A glycine in a short helix stands out on this target, an ImmA/IrrE family metallo-endopeptidase from Dermabacteraceae. With no side chain to cover it, its backbone lies open to hydrogen bonds, beside strands that offer a largely nonpolar surface.

The target sequence is MECPLPLRTSGRRRRTHHPMTTTSLPDTWTGPTTNQLIDSATDAGLIVCWISPRHPRQAAYAHAGGIIWLRRDLTDAEARSLLAHELGHCYYGDDGPQPPDIEARAWRWAARLLITDGAYAMAERQVGPSVPGLAEHLHVTSEAVAAYQSILRRVA

The starting design, a 67-residue minibinder, is SKEMRKKLQKDAKAMNKEYNEFIAEVEDFKNASSSKEEKKEYDEQIAAVKEQQKKRMEKLEKEIAAQ

The predicted pose of the binder on its target:
């Protein structure tokens, strides 16, 4: 099963997860919403399920079944970030328990999806470069911010 | 080919196992829940997963038969 690339519907309407007040995206577009990510997964034939808060893991991707599941008690920032992370595993075809470098790869994929360069630059100006402050400001988890910063170090 | 059939059969077995294990886990969560609304959501998820399992298994079984 091939995981779809994340889609931002520039000018093309879908059943929206954002108020229908915007027909073009601002320069500082902050990445897809949780609902947009769910729609992308569903369009690709994946199933996204919400499971018990008692599960010890927050989220997972089951490659053979095309299933992404997330705990139902996640905050929206957590759900958005973890869903993007599991889509990263889908993109790379990762199956089963993952070593740290494969987890990091999925987080870098998620970070490129969730954090635009413009939004990051604006956030860093407003709250500084600390990971927790940026995560709160960008509405993502610390793992996503850290992964984005690691991409900057690689390019520099 | 013989190698392709073996790979597809392995994929079918792994896929079916994952679906069945996930469904069983969700059924356990449903049975442990005291919320009528949660139970309904779990039932809807189980039904959706079973339908996807059926479609994907049928497709894969047809591919195996064509080998």
């Amino acid at each position: 099963m091939e995981c779809p690339l994340p889609l931002r519907t520039s000018g093309r309407r879908r059943r929206t997860h954002h108020p229908m007040t915007t027909t073009s995206l601002p320069d500082t577009w902050t990445g897809p919403t949780t609902n947009q990510l769910i729609d992308s997964a569903t369009d690709a034939g994946l199933i996204v399920c919400w499971i018990s808060p008692r599960h010890p893991r927050q989220a997972a991707y089951a490659h053979a079944g095309g299933i992404i599941w997330l705990r139902r008690d996640l905050t929206d920032a957590e759900a958005r970030s973890l869903l993007a992370h599991e889509l990263g595993h889908c993109y790379y075809g990762d199956d089963g328990p993952q070593p740290p470098d494969i987890e990091a790869r999925a987080w870098r994929w998620a970070a490129r999806l969730l954090i635009t360069d413009g939004a990051y630059a604006m956030a860093e100006r407003q709250v500084g470069p600390s990971v927790p402050g940026l995560a709160e400001h960008l509405h993502v988890t610390s793992e996503a911010v850290a992964a984005y910063q690691s991409i900057l170090r690689r390019v520099a | 080919s013989k190698e392709m059939r073996k790979k597809l059969q392995k994929d079918a077995k792994a896929m079916n196992k994952e679906y069945n294990e996930f469904i069983a886990e969700v059924e356990d969560f449903k049975n442990a829940s005291s919320s009528k609304e949660e139970k309904k959501e779990y039932d809807e998820q189980i039904a959706a997963v079973k339908e996807q399992q059926k479609k994907r298994m049928e497709k894969l079984e047809k591919e195996i038969a064509a080998q």

Every structure and binding effect here is computed rather than measured, however plausible it seems. The glycine is the target's G65. The binder's first helix runs past it toward the target's H55, while the second follows the strand from I47 to I51 and approaches R72. Mutations always name binder residues, and each round is compared with the working design, the best so far.

Does F29→H hurt binding? Yes, the prediction is worse. In the first helix, F29 rests against the target's I51, S52 and H55, whereas the histidine variant has no reliable placement. A smaller, more polar ring may cover this patch less well in these surroundings, and F29 stays.

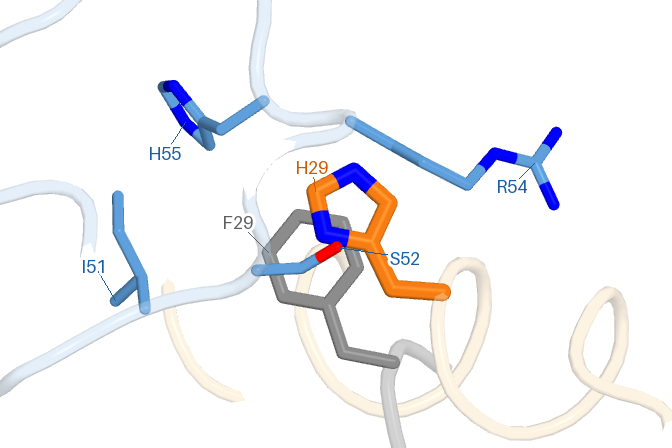
F29→H beside the target's I51, S52 and H55, with the old side chain gray, the new one orange and target residues blue. In every panel, a dashed line is a polar contact in that particular model; only those that persist from model to model count as bonds in the text.

Is the F29→E variant going to bind worse? Probably, the model says. The binder shifts, and E29 meets the target's P56 instead. Despite new packing on A64, W69 and H55, the binder's E18 and Y19 lose their hydrogen bonds to G65. A charge seems a poor substitute for the ring, so we keep F29.

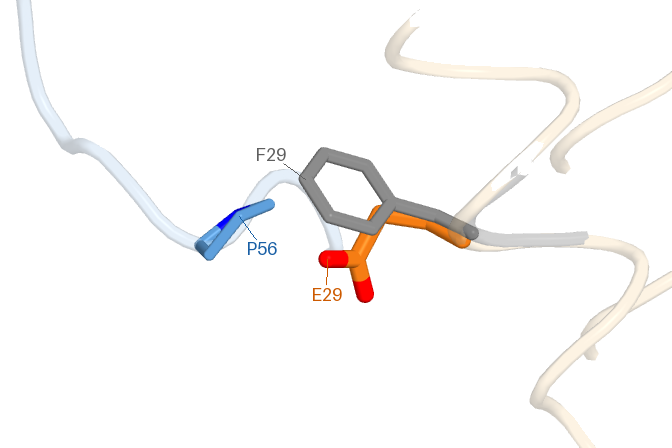
F29→E near the target's P56, with the old binder laid onto the new pose.

True or false: E38→R leaves binding about the same? False; it is predicted to be far worse and is dropped. E38, in the second helix, only grazes the target's R72. Arginine would bring positive charges together, which may explain why no dependable pose emerges.

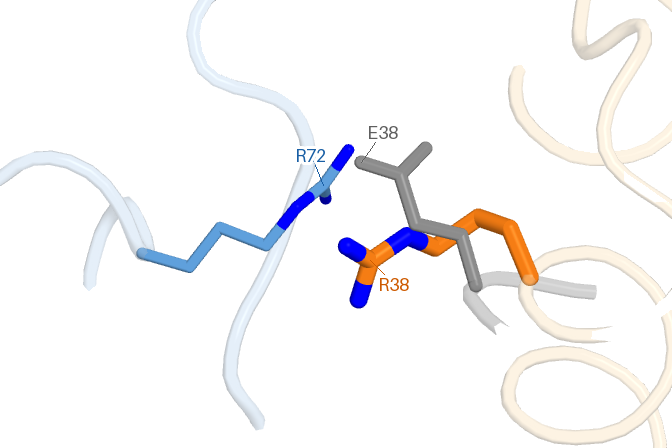
E38→R beside the target's R72.

With E41→D, does the binder become less sticky? No, it is predicted to be stickier. Aspartate keeps this second-helix position's salt bridge to the target's R72, and the binder's Y42 gains a hydrogen bond to that arginine. Perhaps the shorter acid holds R72 in a better spot. D41 enters the working design.

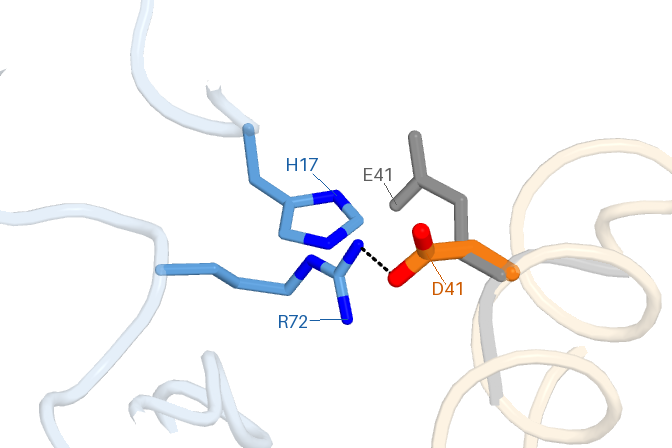
E41→D with the target's H17 and R72.

Does Y19→F help or hurt? It hurts badly in the model. Y19, in the first helix, packs against the target's G65 and I67 and hydrogen-bonds to the G65 backbone. Removing just its hydroxyl leaves no convincing pose, suggesting that this bond is an anchor. Y19 stays.

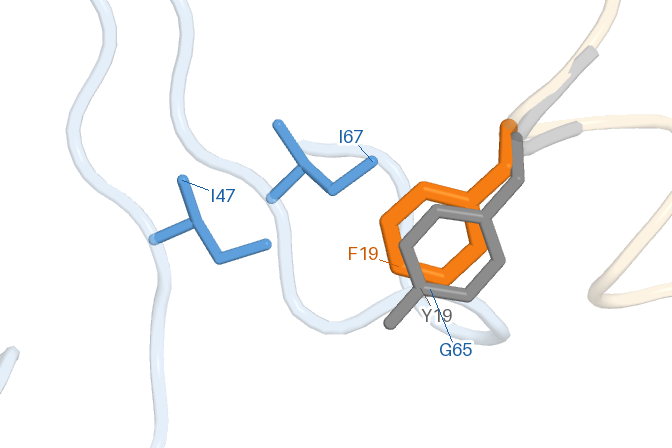
Y19→F among the target's I47, G65 and I67.

Does a variant with E18→S, Y19→F, I46→E and R56→I bind less well than the working design? Yes, far less well by prediction, and its placement is uncertain. I46 has no steady target contact, but E18, Y19 and R56 all hydrogen-bond to the target's G65. Y19→F was already costly alone, so we cannot judge the others from this. None is kept.

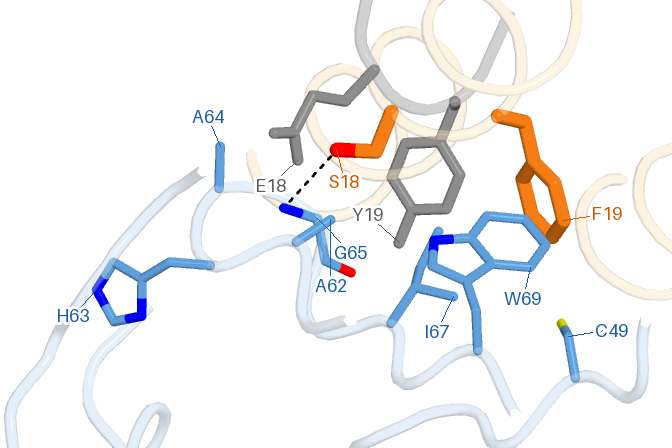
E18→S and Y19→F near the target's A62, A64, G65 and I67.

Does F29→I hurt binding? Yes, the predicted loss is large, with no trustworthy pose. Isoleucine is nonpolar, but its branched shape may be unable to span the target's I51, S52 and H55 as a flat ring does. F29 remains.

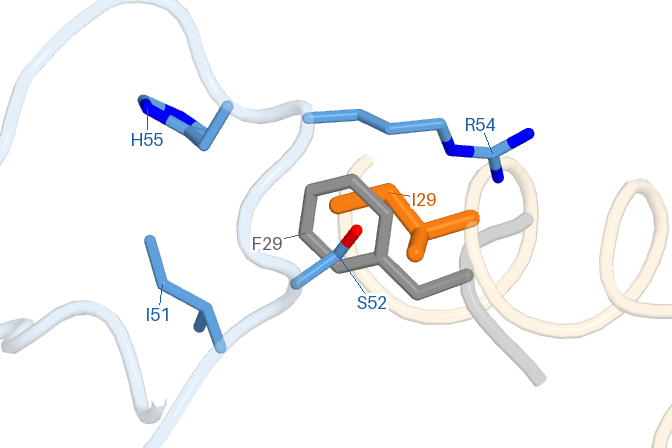
F29→I beside the target's I51, S52 and H55.

Is the M15→N variant going to bind worse? Yes, far worse in the calculation, which cannot place it confidently. In the starting design, M15 of the first helix lies against the target's A64. Short, polar asparagine is presumably a poor partner for that methyl group, and we keep methionine.

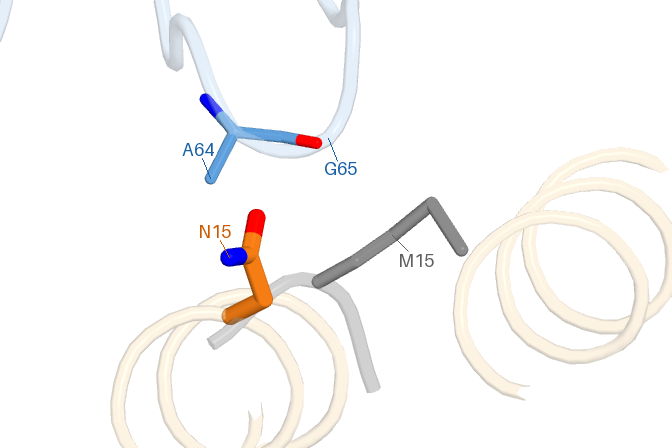
M15→N near the target's A64 and G65.

True or false: the E18→A variant and the working design bind about equally? False; the variant is modelled as far worse, without a settled pose. E18, in the first helix, packs on the target's A62 and A64 and hydrogen-bonds to the backbone of A64 and G65. Alanine's side chain has neither the reach nor the carboxylate, the likely reason for the loss. E18 stays.

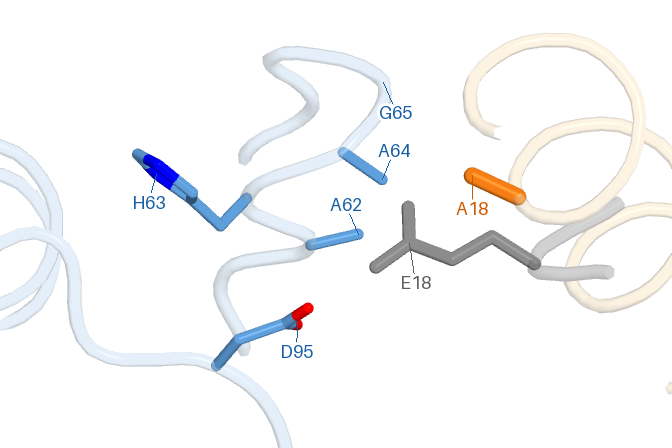
E18→A with the target's A62, A64, G65 and D95.

Does Q52→H make the binder less sticky? No, stickier, according to the prediction. This second-helix position keeps its hydrogen bond to the target's G45 backbone and its packing on I47, and now touches L46 too. The ring seems to add useful surface while preserving the polar contact, although the binder's Q45 loses touch with the target's C49. We carry H52 forward.

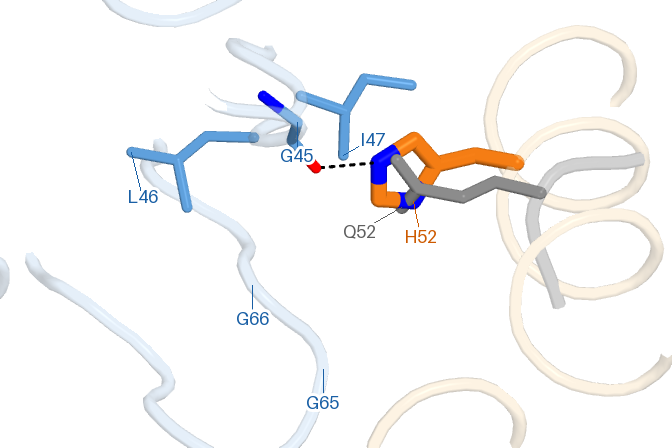
Q52→H against the target's G45, L46 and I47.

Does I23→L help or hurt? It is predicted to help, and L23 is adopted. Neither side chain steadily touches the target, so contacts do not explain the gain. Leucine generally suits helices better than isoleucine and might steady the first helix.

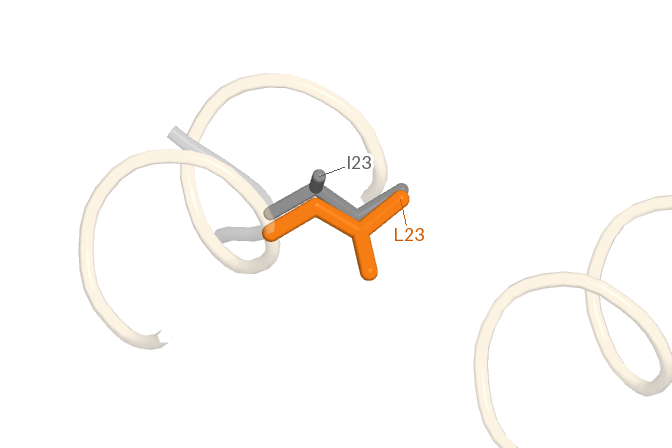
I23→L, with no target residue close enough to draw.

With H52 and L23 in place, does the E18→A variant bind less well than the working design? Yes, the computed binding is weaker. This time there is a pose to inspect: A18 still touches the target's A64, but the A62 contact and the backbone hydrogen bonds are gone. That supports our earlier reading, and E18 is retained.

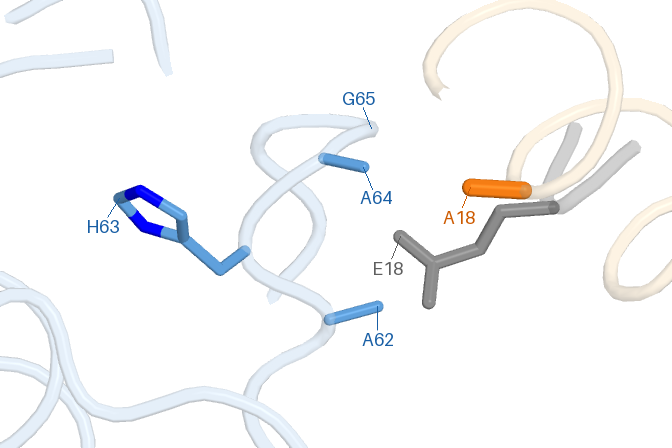
E18→A beside the target's A62, A64 and G65.

Do D11→F, F22→M, E25→M and F29→H together hurt binding? No, they are predicted to help, and all join the working design. Along the first helix, F11 reaches the target's A64, where D11 had no steady contact, and M15 packs there too. M22 keeps the old ring's contacts with C49, I67 and W69 but gives up I51. M25 trades a hydrogen bond to H55 for packing on I51 and W69. H29 touches I51, S52 and H55 as F29 did, and adds a hydrogen bond to the S52 backbone.

Broader nonpolar coverage may explain the gain, but no single mutation can claim it. Since F29→H fared worse alone in an earlier design, its value apparently depends on the surrounding residues.

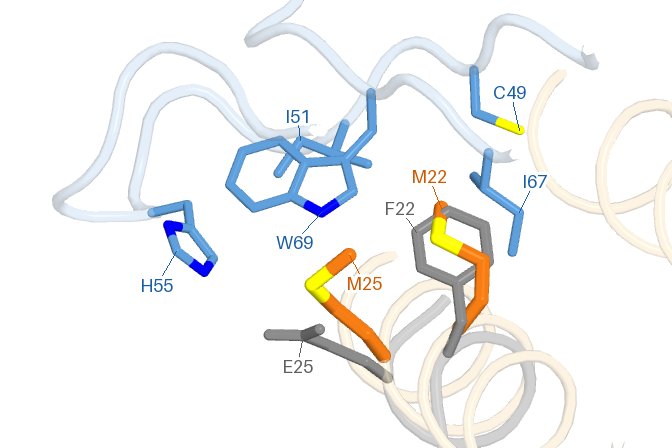
F22→M and E25→M against the target's C49, I51, H55, I67 and W69.

Is the R56→L variant going to bind worse? Yes, far worse by prediction. From the second helix, R56 hydrogen-bonds to the target backbone at A64 and G65, while leucine merely brushes G65. The binder's V49 gains packing on I47, but H52 loses L46. Arginine's reach and hydrogen-bond donors appear to matter, so it stays.

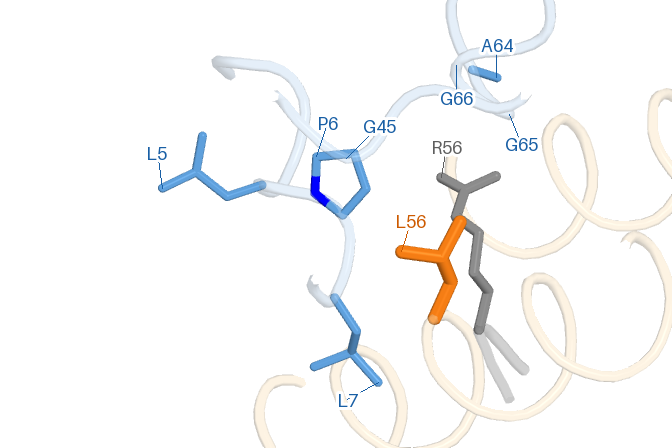
R56→L near the target's G45, A64 and G65.

True or false: combining F11→V, E18→H, M22→L and Y42→W leaves binding about equal? False; modelled binding is far worse, and the set is discarded. The mutations alter packing on the target's A64, C49, I67 and W69, and replace residues that hydrogen-bond to A64, G65 and S52. Losing E18 is a plausible contributor, but there is no reliable pose and the effects cannot be separated.

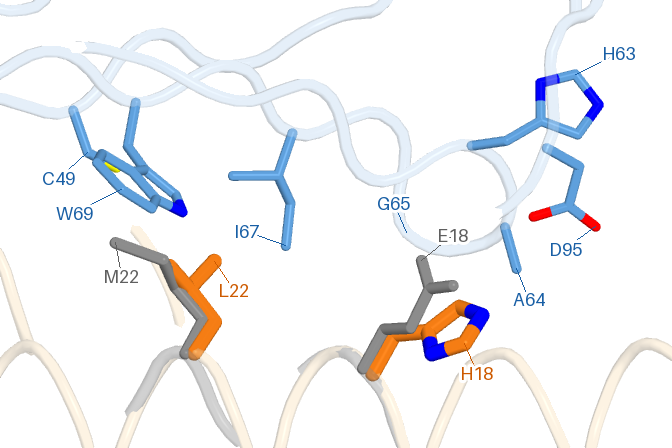
E18→H and M22→L near the target's C49, A64, G65 and W69, with the variant laid onto the earlier design's pose.

With F11→Y, H29→W, D41→Q and R56→Y, does the binder become less sticky? Yes, it is expected to be much less so, and no clear pose is found. Glutamine cannot keep the salt bridge to the target's R72, tyrosine lacks arginine's donor group for A64 and G65, and tryptophan may crowd S52. Any of these could contribute, and the working design stands.

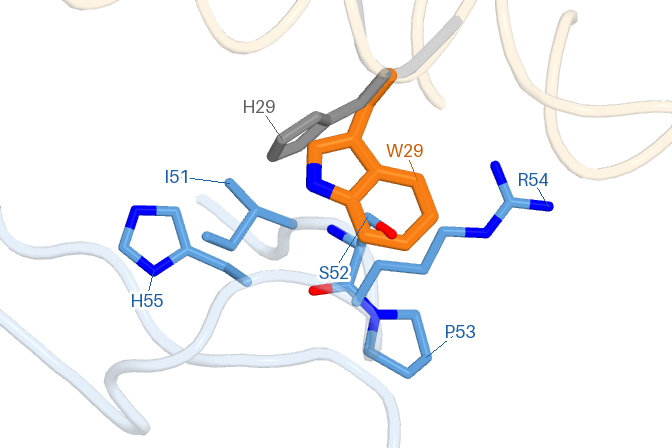
H29→W beside the target's I51, S52 and H55, with the variant laid onto the earlier design's pose.

Does E18→F help or hurt? It hurts greatly in the prediction, leaving the placement uncertain, and is not kept. Phenylalanine removes a negative charge near the target's D95, but cannot make glutamate's hydrogen bonds to A64 and G65. As with alanine, those bonds seem to outweigh any relief from repulsion.

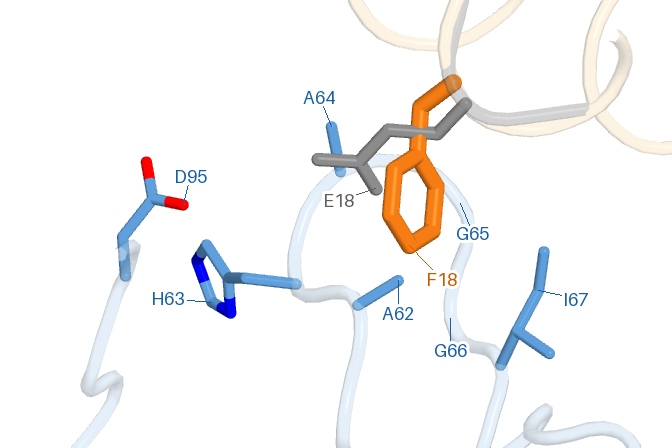
E18→F near the target's A64, G65 and D95, with the variant laid onto the earlier design's pose.

The best design overall carries D11→F, F22→M, I23→L, E25→M, F29→H, E41→D and Q52→H. It is predicted to bind far better than the start, with a confidently modelled interface.

Its sequence is SKEMRKKLQKFAKAMNKEYNEMLAMVEDHKNASSSKEEKKDYDEQIAAVKEHQKKRMEKLEKEIAAQ

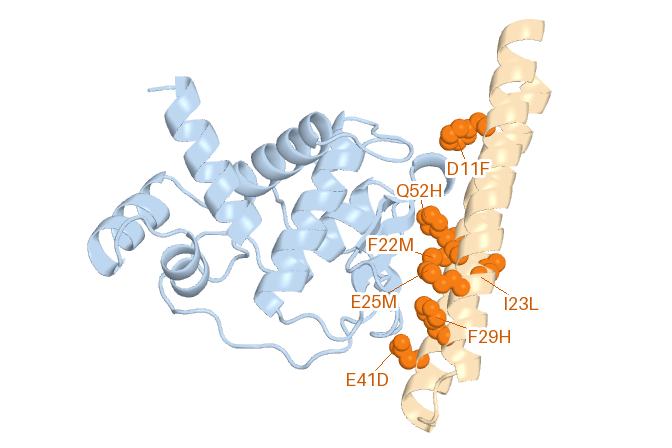
The final complex, with the target pale blue, the binder pale orange and side chains that differ from the start as orange spheres.

What does this target want from a binder? The predictions favor hydrogen bonds to its backbone around A64 and G65, supplied by the binder's E18, Y19 and R56. They favor nonpolar cover for A64 from M15, and for C49, I51, I67 and W69 from positions 22 and 25, although the methionines there and F11 were only introduced as a group. Position 29 seems to need a modest flat ring, phenylalanine or, in the right surroundings, histidine. On the second helix, the predictions favor a short acid at 41 facing the target's R72 and histidine at 52 against G45, L46 and I47, while Y42 and Q45 hydrogen-bond to the backbone of S52 and W50. Away from the interface, they prefer leucine at 23.

They argue against a positive charge at 38 near R72, a short polar residue at 15, and a branched or probably an acidic one at 29. Most consistently, they argue against trading the hydrogen bonds around G65 for purely nonpolar side chains.